# Editing a minibinder against a PhoU domain-containing protein

The target was a PhoU domain-containing protein from Balneola sp.

Target sequence: MENRLTNKTMLQESKLNKLIASLNKLNHHILVMHNVIDTYVDVLMDLDPNSLEFVTDSYHKESLKYGELQKEIISLISSVETTEKENTIRSIVEYCESLGCFKIASDLEQLRVETKENANLMDQKHSKMINLLLFASSCNADTLKDIYSLADNNYKAYDASGQIDMNGIGIGLNHQV

Starting minibinder sequence: MSKKLTKKEALELIKEYKKEYEKAVEDYKKEKEKLEKEGKDTDDFMFFPLIVSGALLVAAAANLFKAPKNP

Modelled complex:
């Protein structure tokens, strides 16, 4: 009995430590994605076609790594034996607490909260990037550059309706996602 | 092997991949709603990598900036 419980506990600790390590990797990669997306938006705002291919390749490469890490984490979550039929990180935290494994539970809970916050921010940034890219694609680069040049100028054309075109651009970007 | 697309071809790919991306977003929202109705955890990015789903759309849309100008 005691040796069986000890062996099972050691196997589960190995899986849980792998899960913690993979979540740390994912969190760091989400911050990489924040930077990749921010850089993509900067390139779109500057209308630099020579840089656009580079940032598109970076986005593609890092997006694939994100997907691979997420698949690995889903597999690790499924591999942990708990009392639940279907695990989540939260259910694994609760299971660890019920066993008195408070250090592992605390580490997982911290990573769960951090991952959720960083991923939500990434999703918001990504949605804005997609909308900006689609808007820019519907306008040729010269047309989009003229729009942004007017937005940077304090002397912008100002029609009798009293609206600056930046509001229309912002509304259009939000609508497409 | 050439990846050079006309503006028309690039716009058709954008339309196709935008539809696929919107489907992925819709499927993600449906799965999240299902888990909420079941009272389950909805930690968002564990189920659907929306960034990966957008990769082809981004590549097609970016290609439009490289399309040659019309004669």
């Amino acid at each position: 009995m005691e040796n069986r419980l000890t062996n099972k506990t050691m196997l589960q600790e190995s899986k849980l430590n792998k899960l913690i390590a993979s979540l740390n990797k994912l969190n760091h990669h989400i911050l990489v994605m924040h930077n990749v997306i921010d850089t993509y938006v900067d390139v779109l705002m500057d209308l630099d076609p020579n840089s656009l291919e580079f940032v598109t390749d970076s986005y593609h490469k890092e997006s694939l790594k994100y997907g691979e890490l997420q698949k690995e984490i889903i597999s690790l979550i499924s591999s942990v034996e708990t009392t639940e039929k279907e695990n989540t990180i939260r259910s694994i935290v609760e299971y660890c607490e019920s066993l008195g494994c408070f250090k592992i539970a605390s580490d997982l809970e911290q990573l769960r909260v951090e991952t959720k916050e960083n991923a939500n921010l990434m999703d918001q940034k990504h949605s804005k990037m997609i909308n900006l890219l689609l808007f820019a694609s519907s306008c040729n680069a010269d047309t989009l550059k003229d729009i942004y040049s007017l937005a940077d100028n304090n002397y912008k054309a100002y029609d009798a309706s009293g609206q600056i075109d930046m509001n229309g651009i912002g509304i259009g970007l939000n609508h497409q996602v | 092997m050439s990846k050079k697309l006309t503006k028309k071809e690039a716009l058709e790919l954008i339309k196709e991949y935008k539809k696929e991306y919107e489907k992925a977003v819709e499927d993600y929202k449906k799965e999240k709603e299902k888990l909420e109705k079941e009272g389950k955890d909805t930690d968002d990015f564990m189920f659907f990598p929306l960034i990966v789903s957008g990769a082809l759309l981004v590549a097609a849309a970016a290609n439009l900036f490289k399309a040659p100008k019309n004669p």

All structures and binding outcomes here are predictions drawn from modelled interfaces, not measurements.

## Step 1: D43F/A55Y

D43F/A55Y left predicted binding about the same. The binder's loop residue D43 had formed a salt bridge with target R112, whereas F43 lay against target L23, L26, I89 and T115. In binder helix 2, Y55 packed on target Y59 and H60, which alanine had only grazed. The pose shifted and other contacts disappeared, including binder I51 with target H126, so gains and losses may have cancelled. The starting design remained the parent, the design on which the next edits were made.

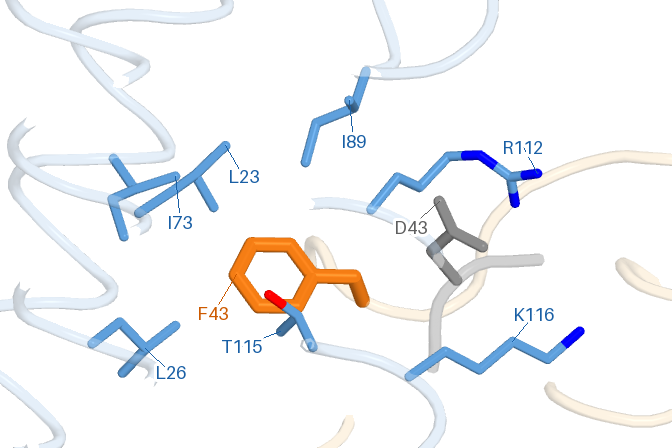
D43F near target L23, L26, I89, R112 and T115, with the old side chain in gray, the new one in orange and target residues in blue. The close-ups each come from a single predicted structure, whose polar contacts are dashed; the discussion ignores those that don't recur across predictions.

## Step 2: Y21N/I51S

Y21N/I51S was predicted to diminish binding sharply and was dropped. In the parent, Y21 of helix 1 rested on target H126 and I130, while I51 of helix 2 sat among target M33, Y59, S63, M122 and H126. Smaller polar side chains probably covered these surfaces poorly, but the variant could not be placed reliably, and neither edit could be blamed alone.

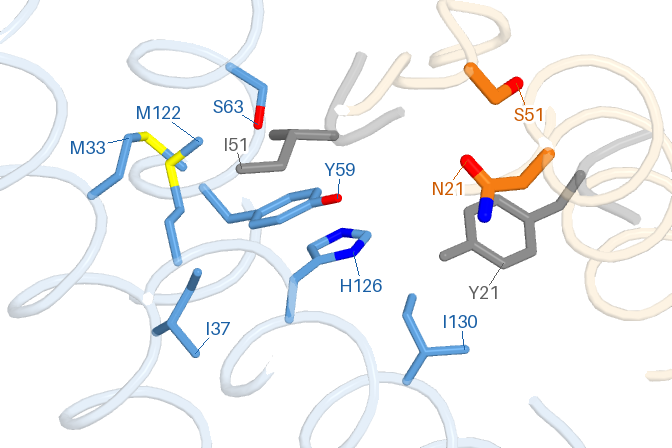
I51S and Y21N, overlaid on the parent's pose, near target M33, Y59, M122, H126 and I130.

## Step 3: D44E

D44E made no appreciable difference to predicted binding. The binder's loop residue D44 had lacked a steady partner, and the longer glutamate reached target K116. Hydrogen bonds also appeared from binder D43 and L64 to target I89 and N140, respectively. These additions brought no evident benefit, and the parent was kept.

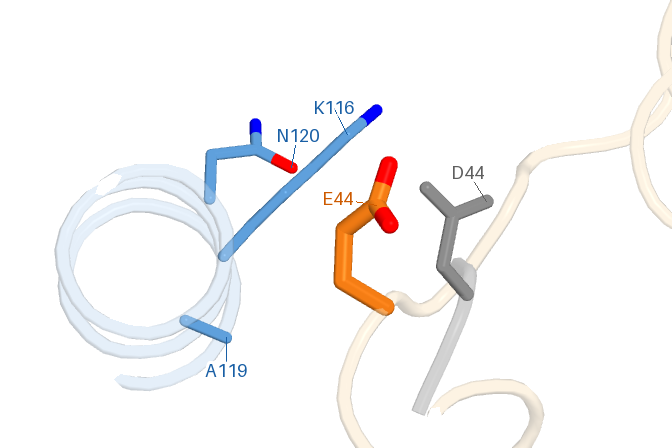
D44E beside target K116, A119 and N120.

## Step 4: E22Q/D41V

E22Q/D41V produced a large predicted loss and was discarded. Binder E22, in helix 1, had made no consistent contact, while D41, in the loop, had leaned on target R90. Both edits removed a negative charge, and losing the one beside an arginine may have mattered more. With no dependable pose and neither edit tried alone, that remained a guess.

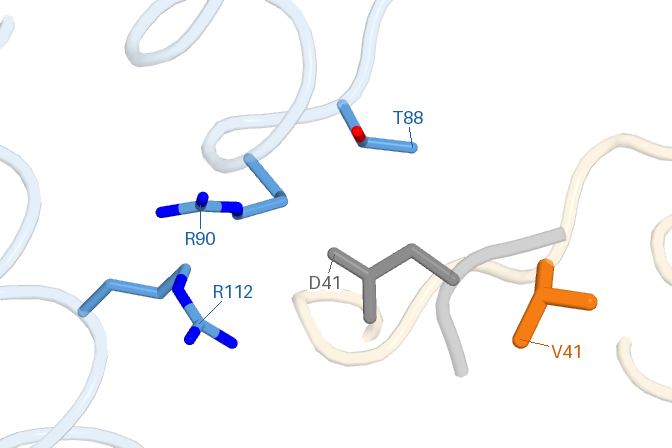
D41V with target T88, R90 and R112.

## Step 5: L57Y/L64F/F65Y

The L57Y/L64F/F65Y variant was predicted to bind worse, so the parent stayed. Along binder helix 2, L57 had contacted target L134, L64 had met S137, and F65 had lain against L52, A136 and S137. Each edit added bulk, and the tyrosines added hydroxyl groups near nonpolar target side chains. Either change might have spoiled the fit, though the pose was too uncertain to tell.

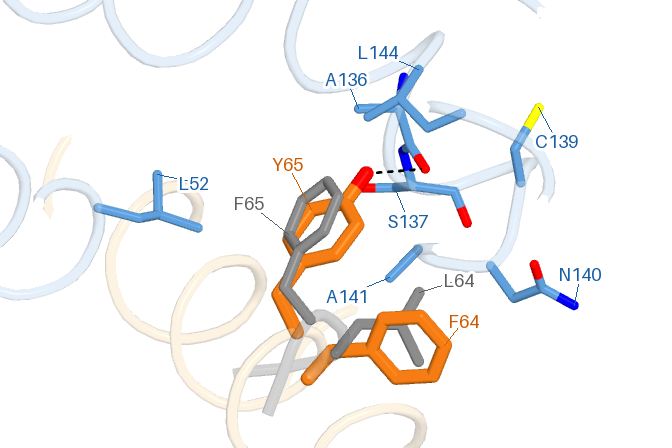
F65Y and L64F near target L52, A136, S137 and N140.

## Step 6: K18R/L57Y

K18R/L57Y was predicted to diminish binding and was set aside. Binder K18 in helix 1 and L57 in helix 2 had both touched target L134, where larger side chains may have crowded each other. No trustworthy pose emerged. L57Y had now appeared in two predicted losses, which cast suspicion on it without isolating its effect.

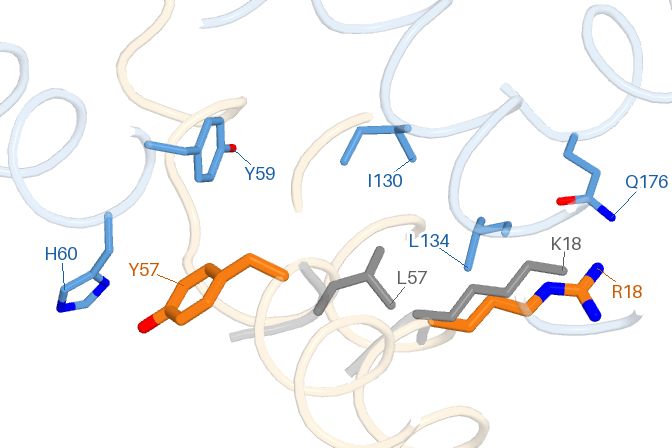
L57Y and K18R, overlaid on the parent's pose, near target Y59, H60, I130 and L134.

## Step 7: F48Y

With F48Y, predicted binding was essentially unchanged. This residue in binder helix 2 only brushed target Q70 with either ring, so the added hydroxyl apparently found little to do. Binder A62 lost its contact with target L52 at no evident cost. The edit was not kept.

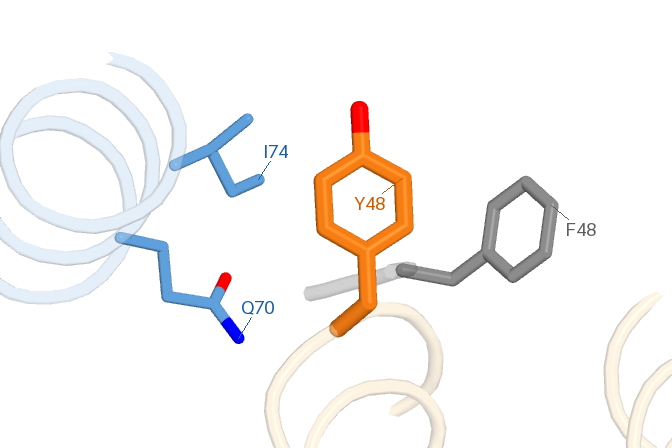
F48Y beside target Q70 and I74.

## Step 8: A59G

A59G was predicted to be neutral for binding and was not carried forward. Alanine in binder helix 2 had skimmed target T56, and glycine skimmed T56 and H60. The backbone of binder A55 gained a hydrogen bond to target H60, while binder A62 parted from target L52. The deleted methyl group seemed to contribute little.

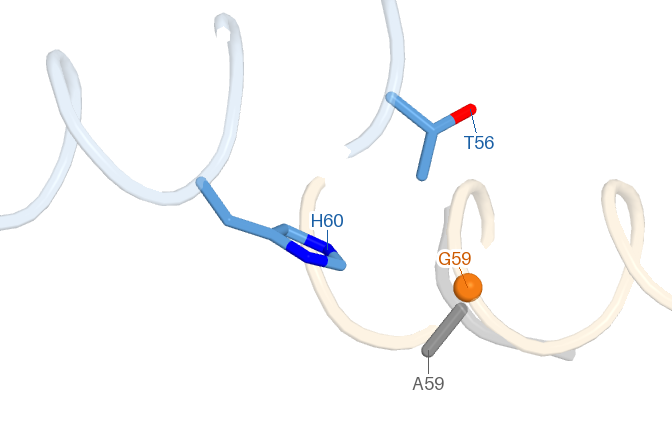
A59G near target T56 and H60, with the parent overlaid on the new pose.

## Step 9: D44L/I51L

D44L/I51L was predicted to boost binding, and the variant became the parent. In the binder's loop, L44 packed against target T115 and made a backbone hydrogen bond to Y66, where aspartate had had no steady contact. In helix 2, L51 kept isoleucine's backbone hydrogen bond to target Y59 and its packing on Y59 and S63, but exchanged M33, M122 and H126 for Y66.

As the pose shifted, binder D41 took over from D43 in the salt bridge with target R112. A nonpolar loop residue and a differently branched helix residue may have seated the binder better, but their contributions could not be separated.

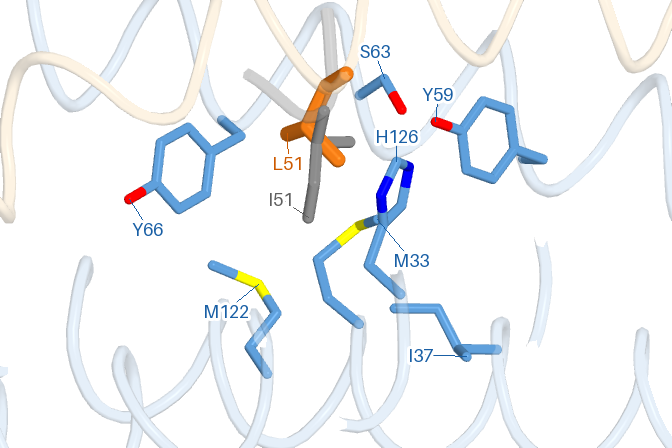
I51L among target M33, Y59, S63, Y66, M122 and H126.

## Step 10: Y21A

Y21A brought a large predicted loss and was rejected. The tyrosine in binder helix 1 had covered target H126 and I130, and once it was cut back to a methyl group, no reliable pose was found. This lone edit tied the loss to position 21, suggesting that the ring helped anchor the helix.

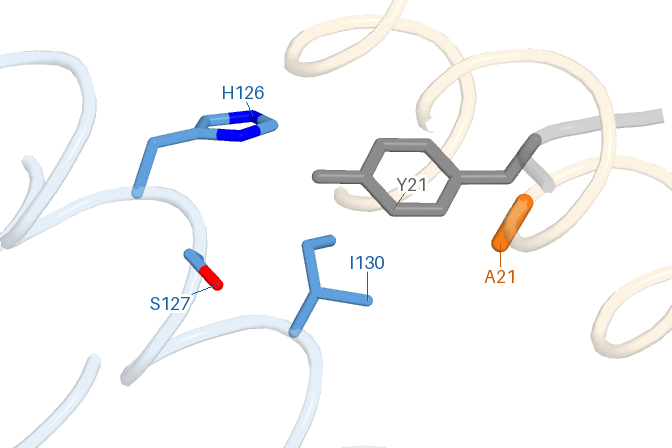
Y21A, overlaid on the parent's pose, near target H126, S127 and I130.

## Step 11: L50F

The L50F variant was predicted to bind about as well as the parent, which was retained. L50 in binder helix 2 had only grazed target Y59 and H126. F50 packed against target M33, S63, Y66, M122 and H126, with a backbone hydrogen bond to Y59. The pose was different, however, and these were much the same partners that position 51 had used, so the ring may simply have taken over an existing role.

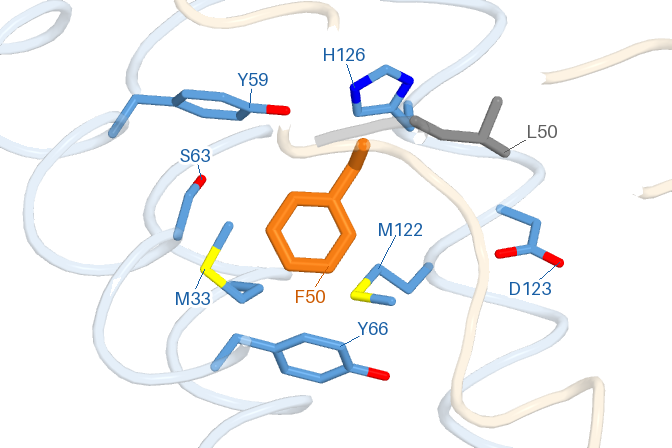
L50F among target M33, Y59, S63, Y66, M122 and H126.

## Step 12: Y21E

Y21E was predicted to diminish binding greatly and was discarded. It replaced the helix 1 ring that lay on target H126 and I130 with a flexible, charged side chain, and the binder's placement became uncertain. Glutamate's extra length over alanine did not help, which suggested a need for tyrosine's broad aromatic face.

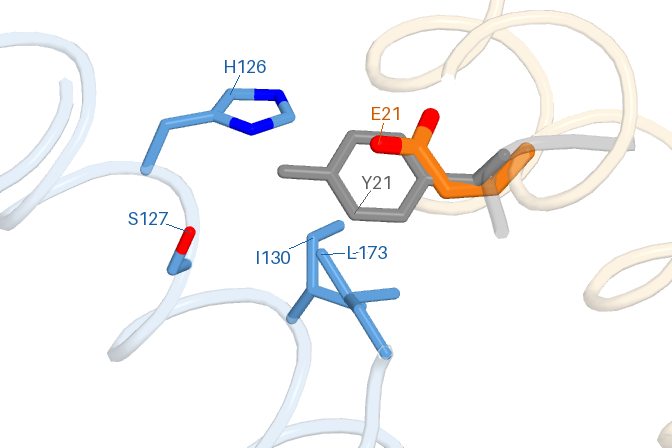
Y21E beside target H126, S127 and I130.

## Step 13: A55Y

A55Y gave a predicted gain and was carried forward. In this parent, A55 of helix 2 already touched target Y59 and H60, with a backbone hydrogen bond to H60. Tyrosine lost that bond but kept both packing partners, probably offering their rings more surface. The pose shifted, bringing binder L57 onto target L133 and ending the packing of binder L51 on target Y59. The same edit had been part of a neutral pair in step 1, so its value may have depended on the surrounding sequence.

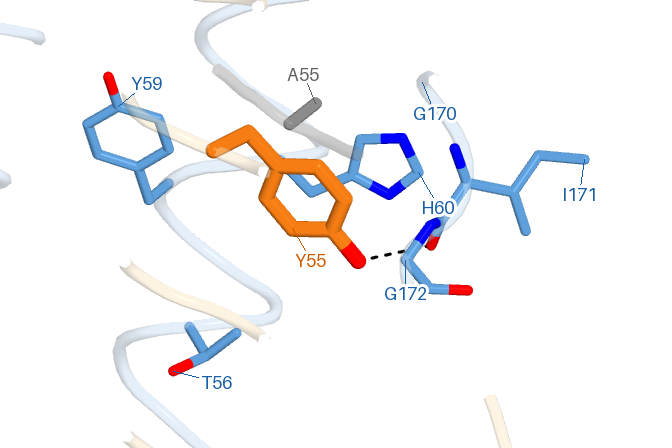
A55Y with target T56, Y59 and H60.

## Step 14: D43F/V58Q/L64Y

The D43F/V58Q/L64Y variant was predicted to bind better and became the parent. Binder D43 had by now only brushed target K116 and N120. F43 reached from the loop to target L23, L26, I89, T115, K116 and A119, and its backbone hydrogen-bonded to Y66 and Q70. This largely nonpolar patch plausibly suited a ring, and unlike in step 1, position 43 had no salt bridge to give up.

In binder helix 2, Q58 kept valine's contacts with target Y40, T56 and L133 and added Y59 and M129, while Y64 kept target N140 but left S137. The pose also shifted, and the step alone could not apportion the gain.

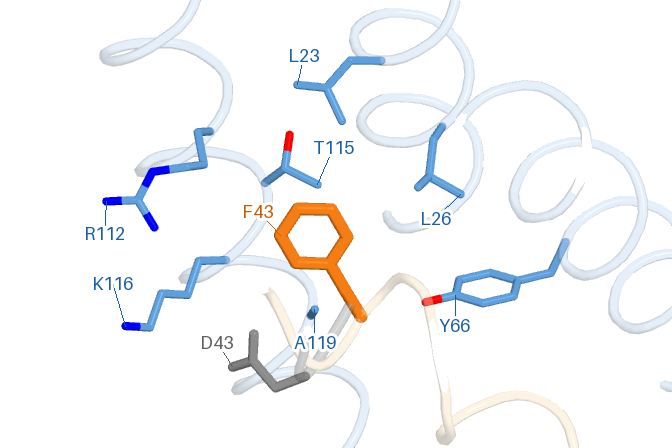
D43F among target L23, L26, Y66, T115, K116 and A119.

## Step 15: F45H/G54S/L57F

F45H/G54S/L57F led to a large predicted loss, leaving the parent in place. Binder loop position 45 touched target I74 before and after. In helix 2, S54 grazed target H60 instead of Y59, H126 and I130, and F57 kept target L133 but traded I130 for Y59 and M129.

In the shifted pose, binder F47 lost target D123, and binder F48 lost target S63 and L64. Added bulk may have displaced helix 2. That would fit the earlier losses with an aromatic residue at 57, although none was tested alone.

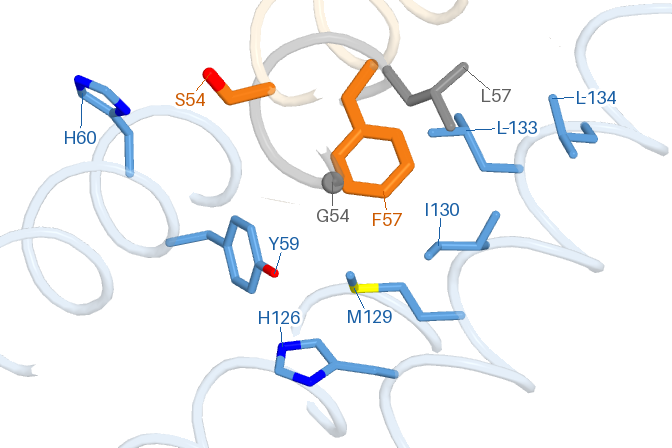
L57F and G54S near target Y59, H60, M129, I130 and L133.

## Step 16: Y21I/Y64R

The Y21I/Y64R variant was predicted to bind far worse and was dropped. It adopted a different pose, with I21 of helix 1 on target L134 instead of I130. In helix 2, Y64 had rested on target N140, whereas R64 scarcely reached target P49. Losing Y21 could have been enough, given steps 10 and 12, but the arginine may also have contributed.

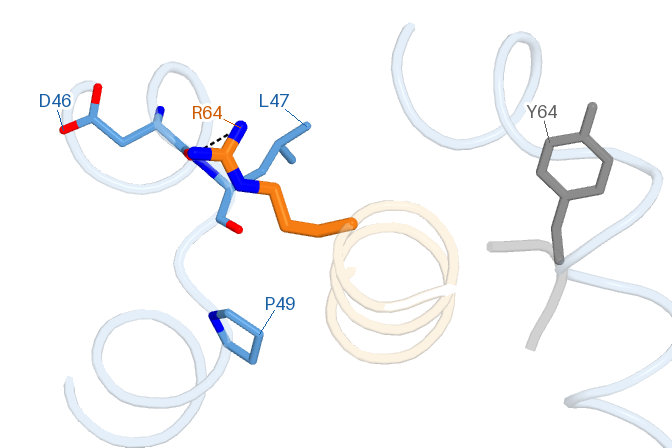
Y64R near target D46, L47 and P49, with the parent overlaid on the new pose.

## Step 17: F45V/L50V

F45V/L50V was predicted to boost binding, and both edits were kept. In the binder's loop, V45 gave up phenylalanine's packing on target I74 and made a backbone hydrogen bond to Q70. In helix 2, V50 remained at the fringe of target Y59 and H126.

Elsewhere, binder Y28 gained a hydrogen bond and K32 a salt bridge, both with target D123. Binder F43 picked up target R112 but lost A119 and its bond to Y66. The smaller side chains may have let neighbouring residues settle more favorably, though neither edit was isolated.

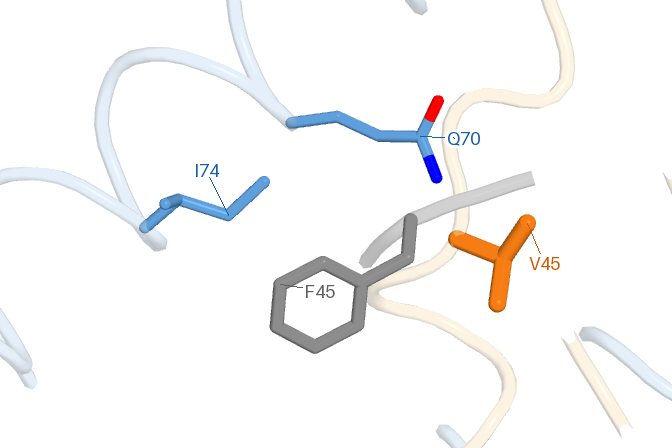
F45V beside target Q70 and I74.

## Step 18: Q58V

Q58V was predicted to diminish binding, so glutamine stayed. Restoring the original valine in binder helix 2 preserved contacts with target Y40, T56 and L133 but lost Y59, and binder L51 stopped packing on Y59 too. New contacts elsewhere, such as binder Y21 with target H126, did not compensate. This reversal isolated one edit from step 14 and suggested that glutamine's longer reach was useful here.

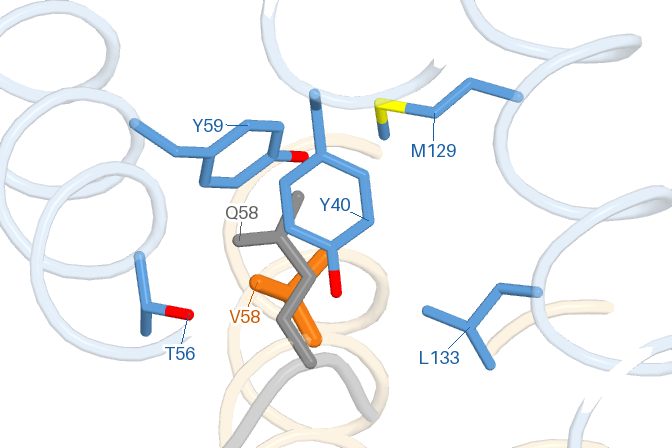
Q58V among target Y40, T56, Y59, M129 and L133.

## The resulting design

The best design came from step 17 and carried D43F/D44L/F45V/L50V/I51L/A55Y/V58Q/L64Y. It was predicted to bind far better than the starting design, with a confidently modelled interface.

Final sequence: MSKKLTKKEALELIKEYKKEYEKAVEDYKKEKEKLEKEGKDTFLVMFFPVLVSGYLLQAAAANYFKAPKNP

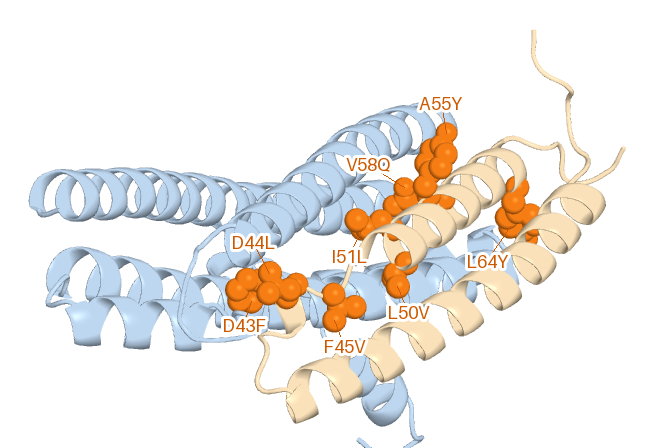
The whole final complex, with the target in pale blue, the binder in pale orange and side chains that differ from the start as orange spheres.

## What this target wants from a binder

In binder helix 1, the predictions favored tyrosine at 21, against target I130. Every variant that replaced it suffered a large predicted loss. Further along, binder Y28 and K32 supplied a hydrogen bond and a positive charge to target D123.

In the loop, the favored designs combined an acidic D41 beside target R112 with nonpolar side chains: F43 on target L23, L26 and I89, and L44 on target I74 and I77. The loop backbone hydrogen-bonded to target Q70. Support for these choices, as for the valines at 45 and 50 and tyrosine at 64, came only from combined edits.

In helix 2, the predictions favored surrounding target Y59 with leucine at 51, tyrosine at 55 and the long, polar glutamine at 58, the last two supported by single edits. Nonpolar binder L57, A61 and F65 extended the interface over target I130, L133 and A136.

The predictions argued most directly against replacing binder Y21 or shortening Q58 to valine. More tentatively, because other edits came with them, they disfavored serine at 51, valine at 41 and an aromatic ring at 57.